Designing a minibinder against a DUF6873 domain-containing protein

One lysine stands apart at this site on the DUF6873 domain-containing protein from an Omnitrophica bacterium. It sits in a helix, while the other site residues, many of them hydrophobic, lie in strands and loops.

The target sequence is: MENNIENIRARHMRVNQGYVKCSIIPVDDRRIITSDKGIKTAWEKAGGIALFVRPGNIKLPGYKTGFIGGTAGVTDKQVLFAGNLRMHPDAKAIRNFIKKSGKGIVELYNGPLYDVGTILLSKA

The starting binder, 88 residues long, is: QEEIIFPFSFSKKSRRRVKRRLRKYAKSDDPELREIGKNMLEILKVIEKKLPKIKKVLKSSGRKRATFEAMKIGNKRAKFELYLNKND

All structures here are computed, and every effect comes from comparing predicted interfaces rather than from measurement. Each candidate carries substitutions in the binder and is compared with the template, the best design so far.

For this binder, p.Ala66Tyr is predicted to hinder binding. It puts a large aromatic ring in place of a methyl group in the second strand. Neither version has a reliable placement on the target, so contacts cannot explain the decline. The starting design remains the template.

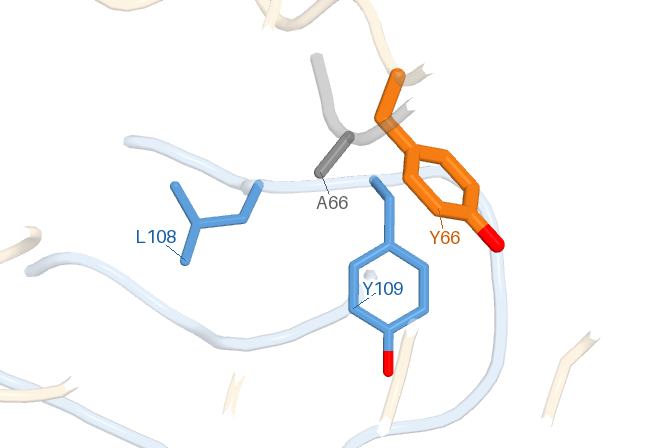
The p.Ala66Tyr site, with the old binder laid onto the new pose, shows the old side chain in gray, the new in orange and target Leu108 and Tyr109 in blue. Dashes in these pictures mark polar contacts in a single prediction; the text follows the consensus of the predictions, so the two can differ.

Put simply, p.Arg63Leu should make this binder stick far more tightly. With arginine in this loop, the binder has no dependable pose. With leucine it settles, and the new side chain rests against the target's Leu121, Ser122 and Lys123. A compact hydrophobic group plausibly suits Leu121, and removing a positive charge near Lys123 may also help. This candidate becomes the template.

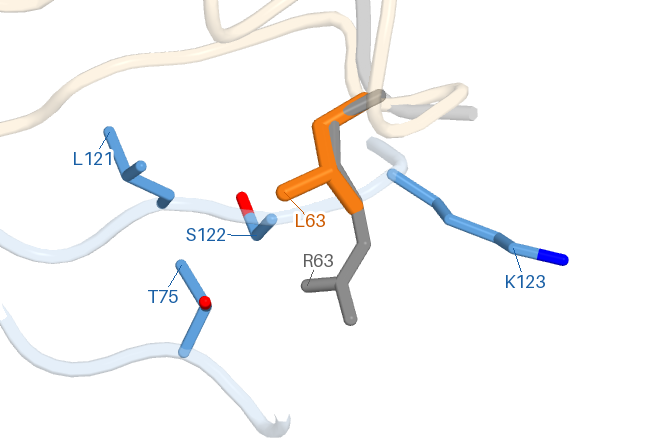
The p.Arg63Leu substitution is shown with target Thr75, Leu121, Ser122 and Lys123.

In silico, p.Asn39Gln with p.Lys53Arg should raise affinity. Both lie in the second helix. Asn39 only grazes the target's Pro61 and Tyr63, whereas the longer glutamine lies against Pro61 and hydrogen-bonds to its backbone. Arg53 does what lysine did, bonding to the backbone of target Glu107 and leaning on Leu108. Elsewhere, binder Val57 gains contact with target Val106, while binder Ile43 leaves Pro61. Neither substitution can be credited alone, and both are carried forward.

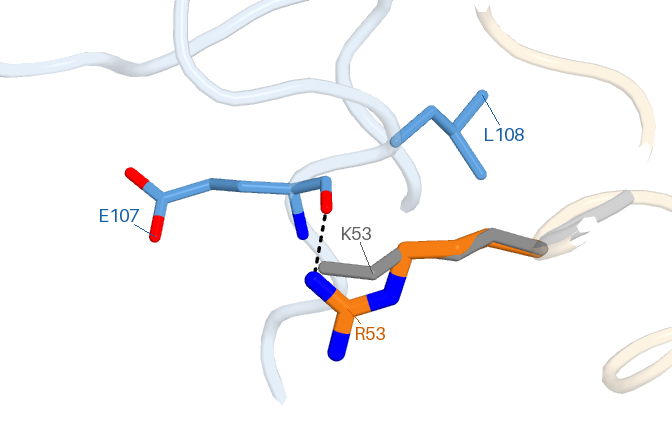
The p.Lys53Arg substitution is shown with target Glu107 and Leu108.

For p.Thr67Ile, the model expects binding to fall sharply. Thr67, in the second strand, makes a backbone-to-backbone hydrogen bond with target Leu120, as paired strands do. With isoleucine, the binder can no longer be placed with confidence. Both side chains are beta-branched and leave the same backbone groups available, so the cause may be the extra bulk or the missing hydroxyl. Threonine stays.

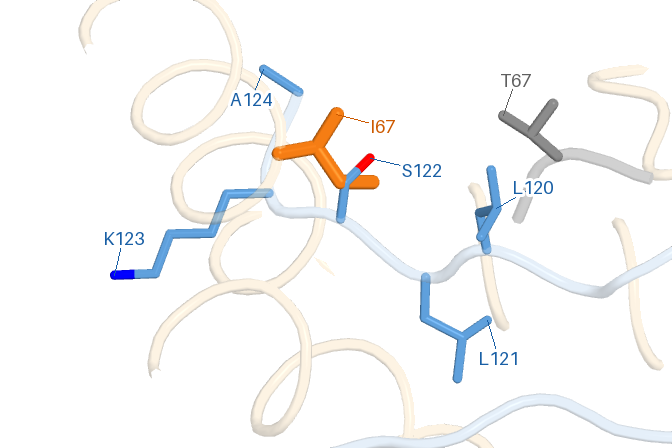
The p.Thr67Ile variant is laid onto the earlier design's pose, beside target Leu120 through Ala124.

Introduced into the second helix, p.Glu42Lys and p.Lys50Met give a greatly improved predicted affinity. Residue 42 lies against target Pro61 both before and after its charge reversal. Lys50 sits among the target's Ala82, Leu108 and Tyr109, and methionine keeps these neighbours while also reaching Val116. An uncharged, flexible chain seems better suited to this hydrophobic patch, although the pair does not separate the two contributions. Both enter the template.

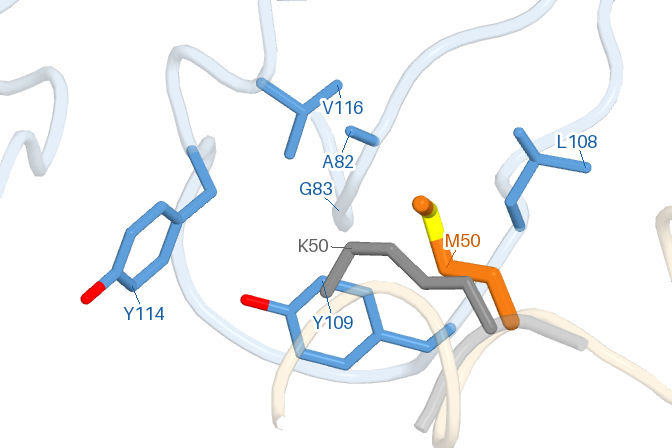
The p.Lys50Met substitution is shown with target Ala82, Leu108, Tyr109, Tyr114 and Val116.

Against the template, p.Glu69His is predicted to leave binding about unchanged. Glu69, in the second strand, forms a salt bridge with the target's helical lysine, Lys21, touches Leu120 and pairs its backbone with Thr118. Histidine gives up the salt bridge and the Leu120 contact, but keeps the pairing and adds a hydrogen bond to the Thr118 backbone. The salt bridge therefore looks replaceable. The template retains glutamate.

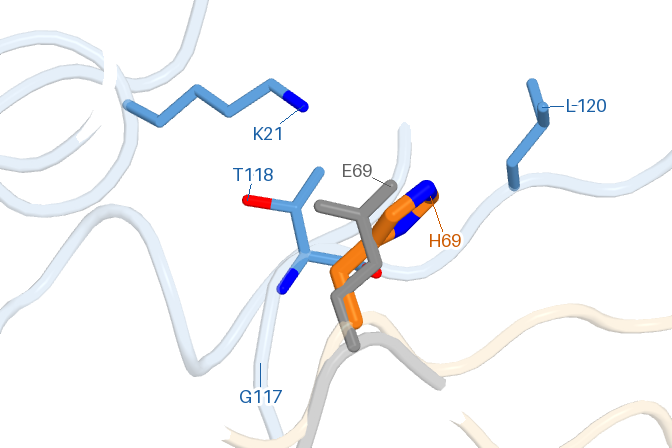
The p.Glu69His substitution is shown with target Lys21, Gly117, Thr118 and Leu120.

For this binder, p.Arg53Ser is roughly neutral for predicted binding. Arginine hydrogen-bonds to the backbone of target Glu107, while serine bonds to that of Leu108, and both touch Leu108. Backbone groups can accept a short, neutral partner, which may explain why length and charge matter little here. Arg53 stays.

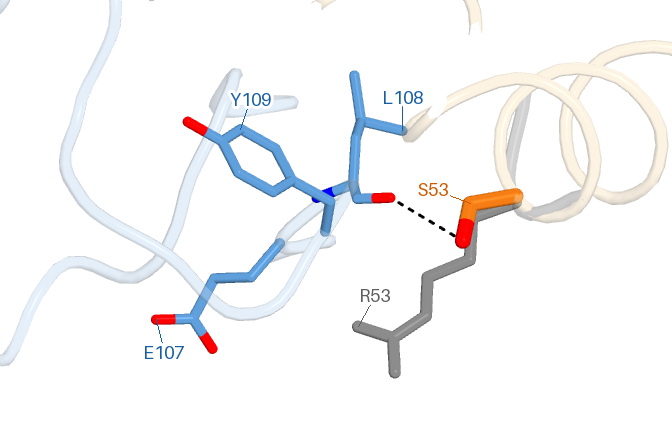
The p.Arg53Ser substitution is shown with target Glu107, Leu108 and Tyr109.

Put simply, p.Val46Ile with p.Ala70Arg should make the binder stick much as before. In the second helix, Val46 nestles against target Tyr109 and Tyr114, and the larger isoleucine extends to Val116. In the strand, Ala70 skims target Val116 and Gly117, whereas arginine merely brushes Gln17. Binder Ile43 also regains target Pro61. The added contacts bring no clear benefit, and neither substitution is kept.

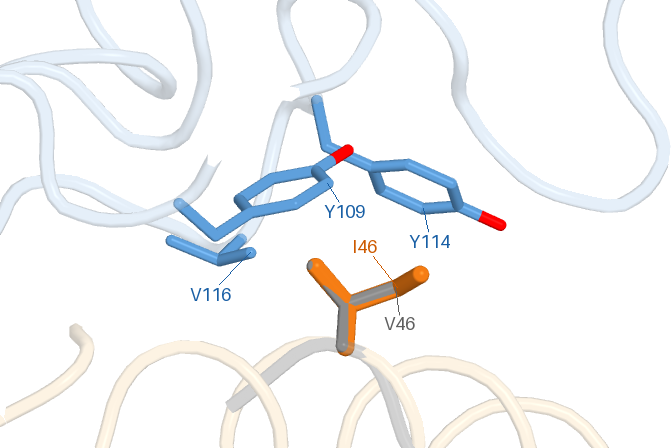
The p.Val46Ile substitution is shown with target Tyr109, Tyr114 and Val116.

In silico, p.Gln39Trp with p.Ala70Gly should scarcely alter affinity. Tryptophan gives up glutamine's hold on target Pro61 and lies against Leu60, while glycine, like alanine, hardly meets target Val116 and Gly117. Binder Ile43 picks up Pro61 and binder Glu69 gains a backbone bond to Gly117, but binder Met50 loses Val116. These gains and losses may cancel. The template stands.

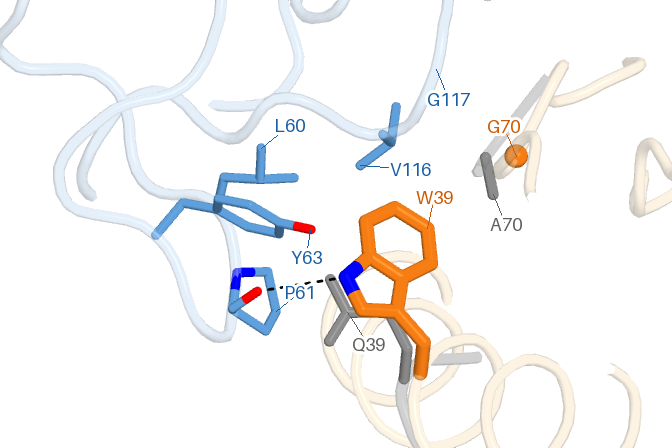
The p.Gln39Trp and p.Ala70Gly substitutions are shown with target Leu60, Pro61, Tyr63, Val116 and Gly117.

For p.Ile54Asn with p.Ala66Leu, the model expects binding to fall. Ile54, in the second helix, presses against target Leu108, which the polar asparagine scarcely reaches. Ala66 lightly touches target Leu120 and Leu121, and leucine makes firmer contact with Leu121. Meanwhile, binder Gln39 and Val57 lose their packing against target Pro61 and Val106, respectively. Poorer cover of Leu108 or bulk in the strand could be responsible. Both substitutions are dropped.

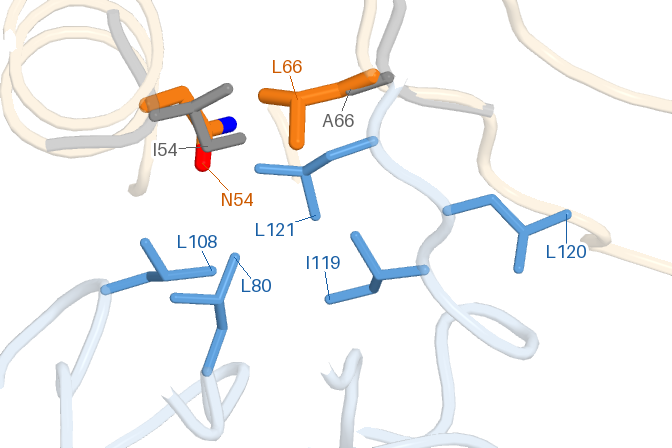
The p.Ala66Leu and p.Ile54Asn substitutions are shown with target Leu80, Leu108, Ile119, Leu120 and Leu121.

Introduced together, p.Gln39Met and p.Ala66Pro give a severely compromised predicted affinity. Methionine touches target Pro61 and Tyr63 but lacks glutamine's hydrogen bond, and proline makes no lasting target contact. The pose shifts: binder Phe80 and Glu81 meet target Thr118, and binder Ile43 meets Pro61, while binder Leu63 loses Ser122 and Lys123 and binder Met50 loses Val116. Proline lacks an amide hydrogen and fits strands poorly, making it the likelier cause, though it is not tested alone. Neither is adopted.

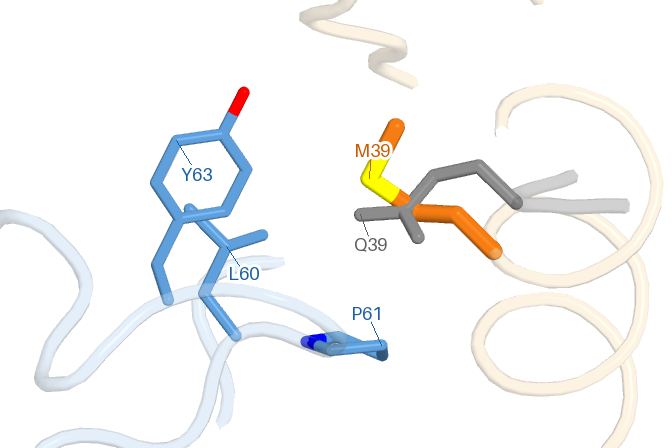
The p.Gln39Met substitution is shown with target Leu60, Pro61 and Tyr63.

Against the template, p.Arg65Tyr is predicted to make an essentially equal binder. Arg65, in the second strand, bonds to target Ser122 through both backbone and side chain, and touches Ala124. Tyrosine loses the side-chain bond but keeps the rest, and it contacts target Lys123, which binder Lys64 releases. The preserved backbone pairing may be what counts. Arginine remains.

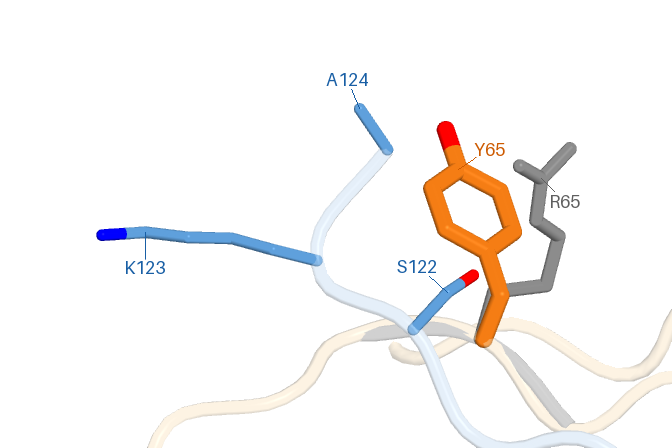
The p.Arg65Tyr substitution is shown with target Ser122, Lys123 and Ala124.

For this binder, p.Val57Gln is expected to be about neutral for binding. At this helix position both residues lie against target Leu80 and Val106, although binder Glu69 loses contact with target Leu120 in the variant. Glutamine's methylene groups can presumably stand in for valine's hydrophobic surface. Val57 is retained.

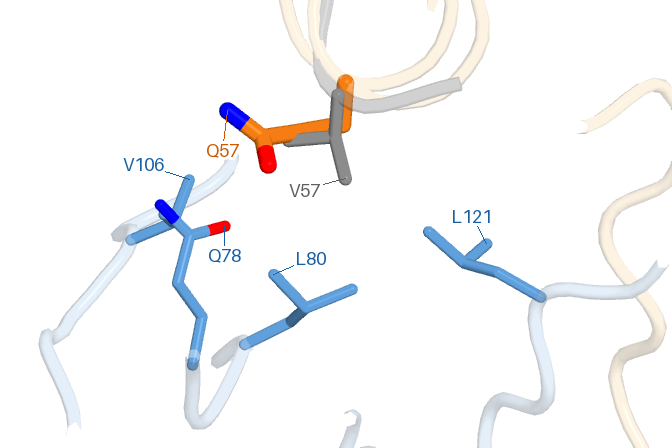
The p.Val57Gln substitution is shown with target Gln78, Leu80, Val106 and Leu121.

Put simply, p.Met50Asn should make this binder stick less tightly. Asparagine still touches target Ala82, Leu108 and Tyr109 but falls short of Val116. Binder Ile47 meets Val116 instead, and binder Gln39 loses its packing against target Pro61. This change isolates position 50 and, together with the earlier lysine, suggests that a long nonpolar chain suits the patch better than a polar one. Methionine stays.

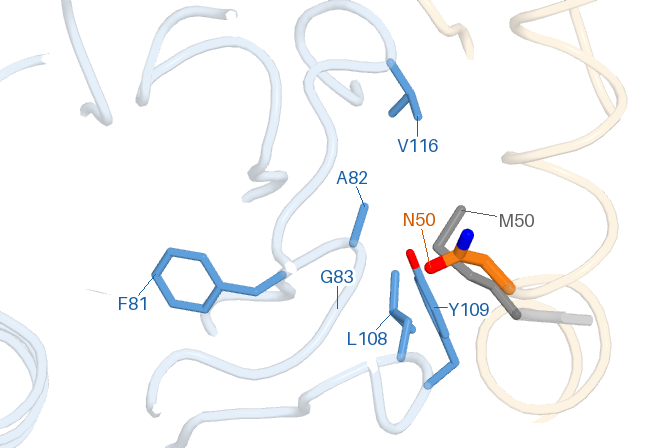
The p.Met50Asn substitution is shown with target Ala82, Leu108, Tyr109 and Val116.

In silico, p.Arg65Leu should leave affinity about the same. Leucine cannot make arginine's side-chain hydrogen bond to target Ser122, yet it keeps the backbone bond and the contact with Ala124. As with tyrosine, the main chain appears to do the work. The template is unchanged.

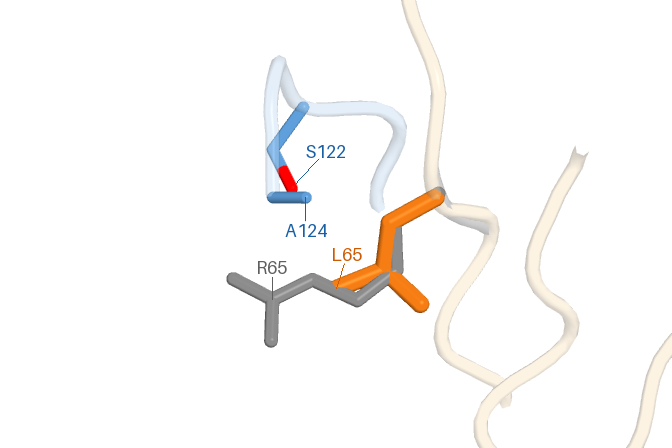
The p.Arg65Leu substitution is shown with target Ser122 and Ala124.

For p.Gln39Asn with p.Ile54Leu, the model expects binding to hold roughly steady. Asparagine touches target Pro61 without glutamine's hydrogen bond, and leucine covers target Leu108 as isoleucine does. Binder Ile43 gains Pro61, while binder Met50 loses Val116. The hydrogen bond thus seems dispensable in this setting, and either hydrophobic isomer appears to serve at 54. Neither substitution is carried forward.

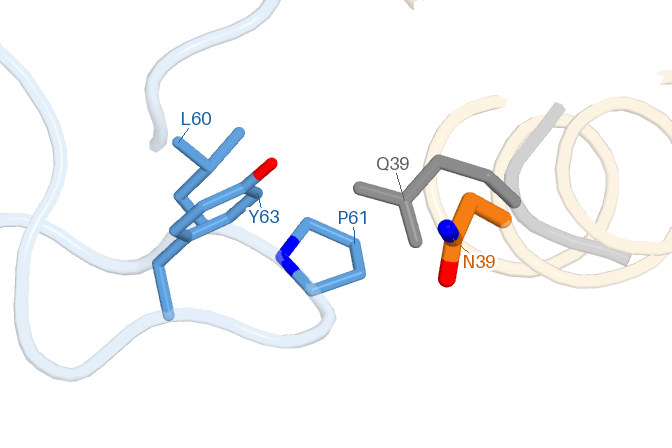
The p.Gln39Asn substitution is shown with target Leu60, Pro61 and Tyr63.

The best design overall combines p.Asn39Gln, p.Glu42Lys, p.Lys50Met, p.Lys53Arg and p.Arg63Leu. It has a confidently modelled interface and is predicted to bind far better than the start.

Its sequence is: QEEIIFPFSFSKKSRRRVKRRLRKYAKSDDPELREIGKQMLKILKVIEKMLPRIKKVLKSSGLKRATFEAMKIGNKRAKFELYLNKND

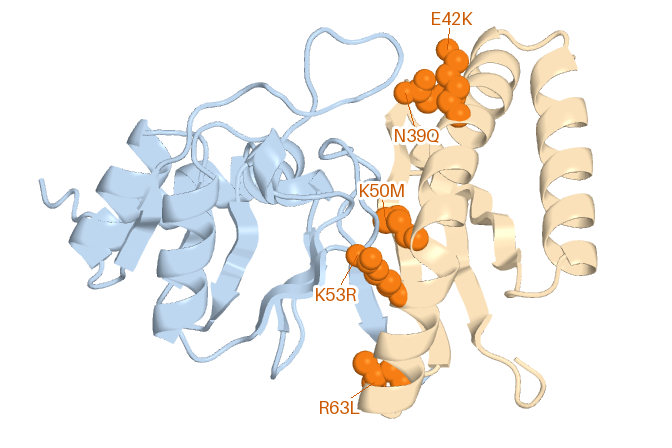
The whole final complex shows the target in pale blue and the binder in pale orange, with side chains that differ from the start as orange spheres.

The predictions favor a binder that pairs a strand with the target and lays a helix across its hydrophobic surface. In the strand, binder Lys64, Arg65, Thr67 and Glu69 make backbone bonds to target Ser122, Leu120 and Thr118, while binder Phe68 contacts Val116 and Ile119. Leucine is preferred over arginine at binder position 63, beside target Leu121, with threonine at 67 and, less certainly, a small residue at 66. In the helix, the predictions favor methionine at 50, among target Ala82, Leu108, Tyr109 and Val116, and probably isoleucine or leucine at 54, against Leu108.

Binder positions 53, 57, 65 and 69 accept quite different side chains, and 39, 46 and 70 look tolerant in paired changes. The choices to avoid are arginine at 63, isoleucine at 67 and a short polar residue at 50, and probably also asparagine at 54 and bulk or proline at 66.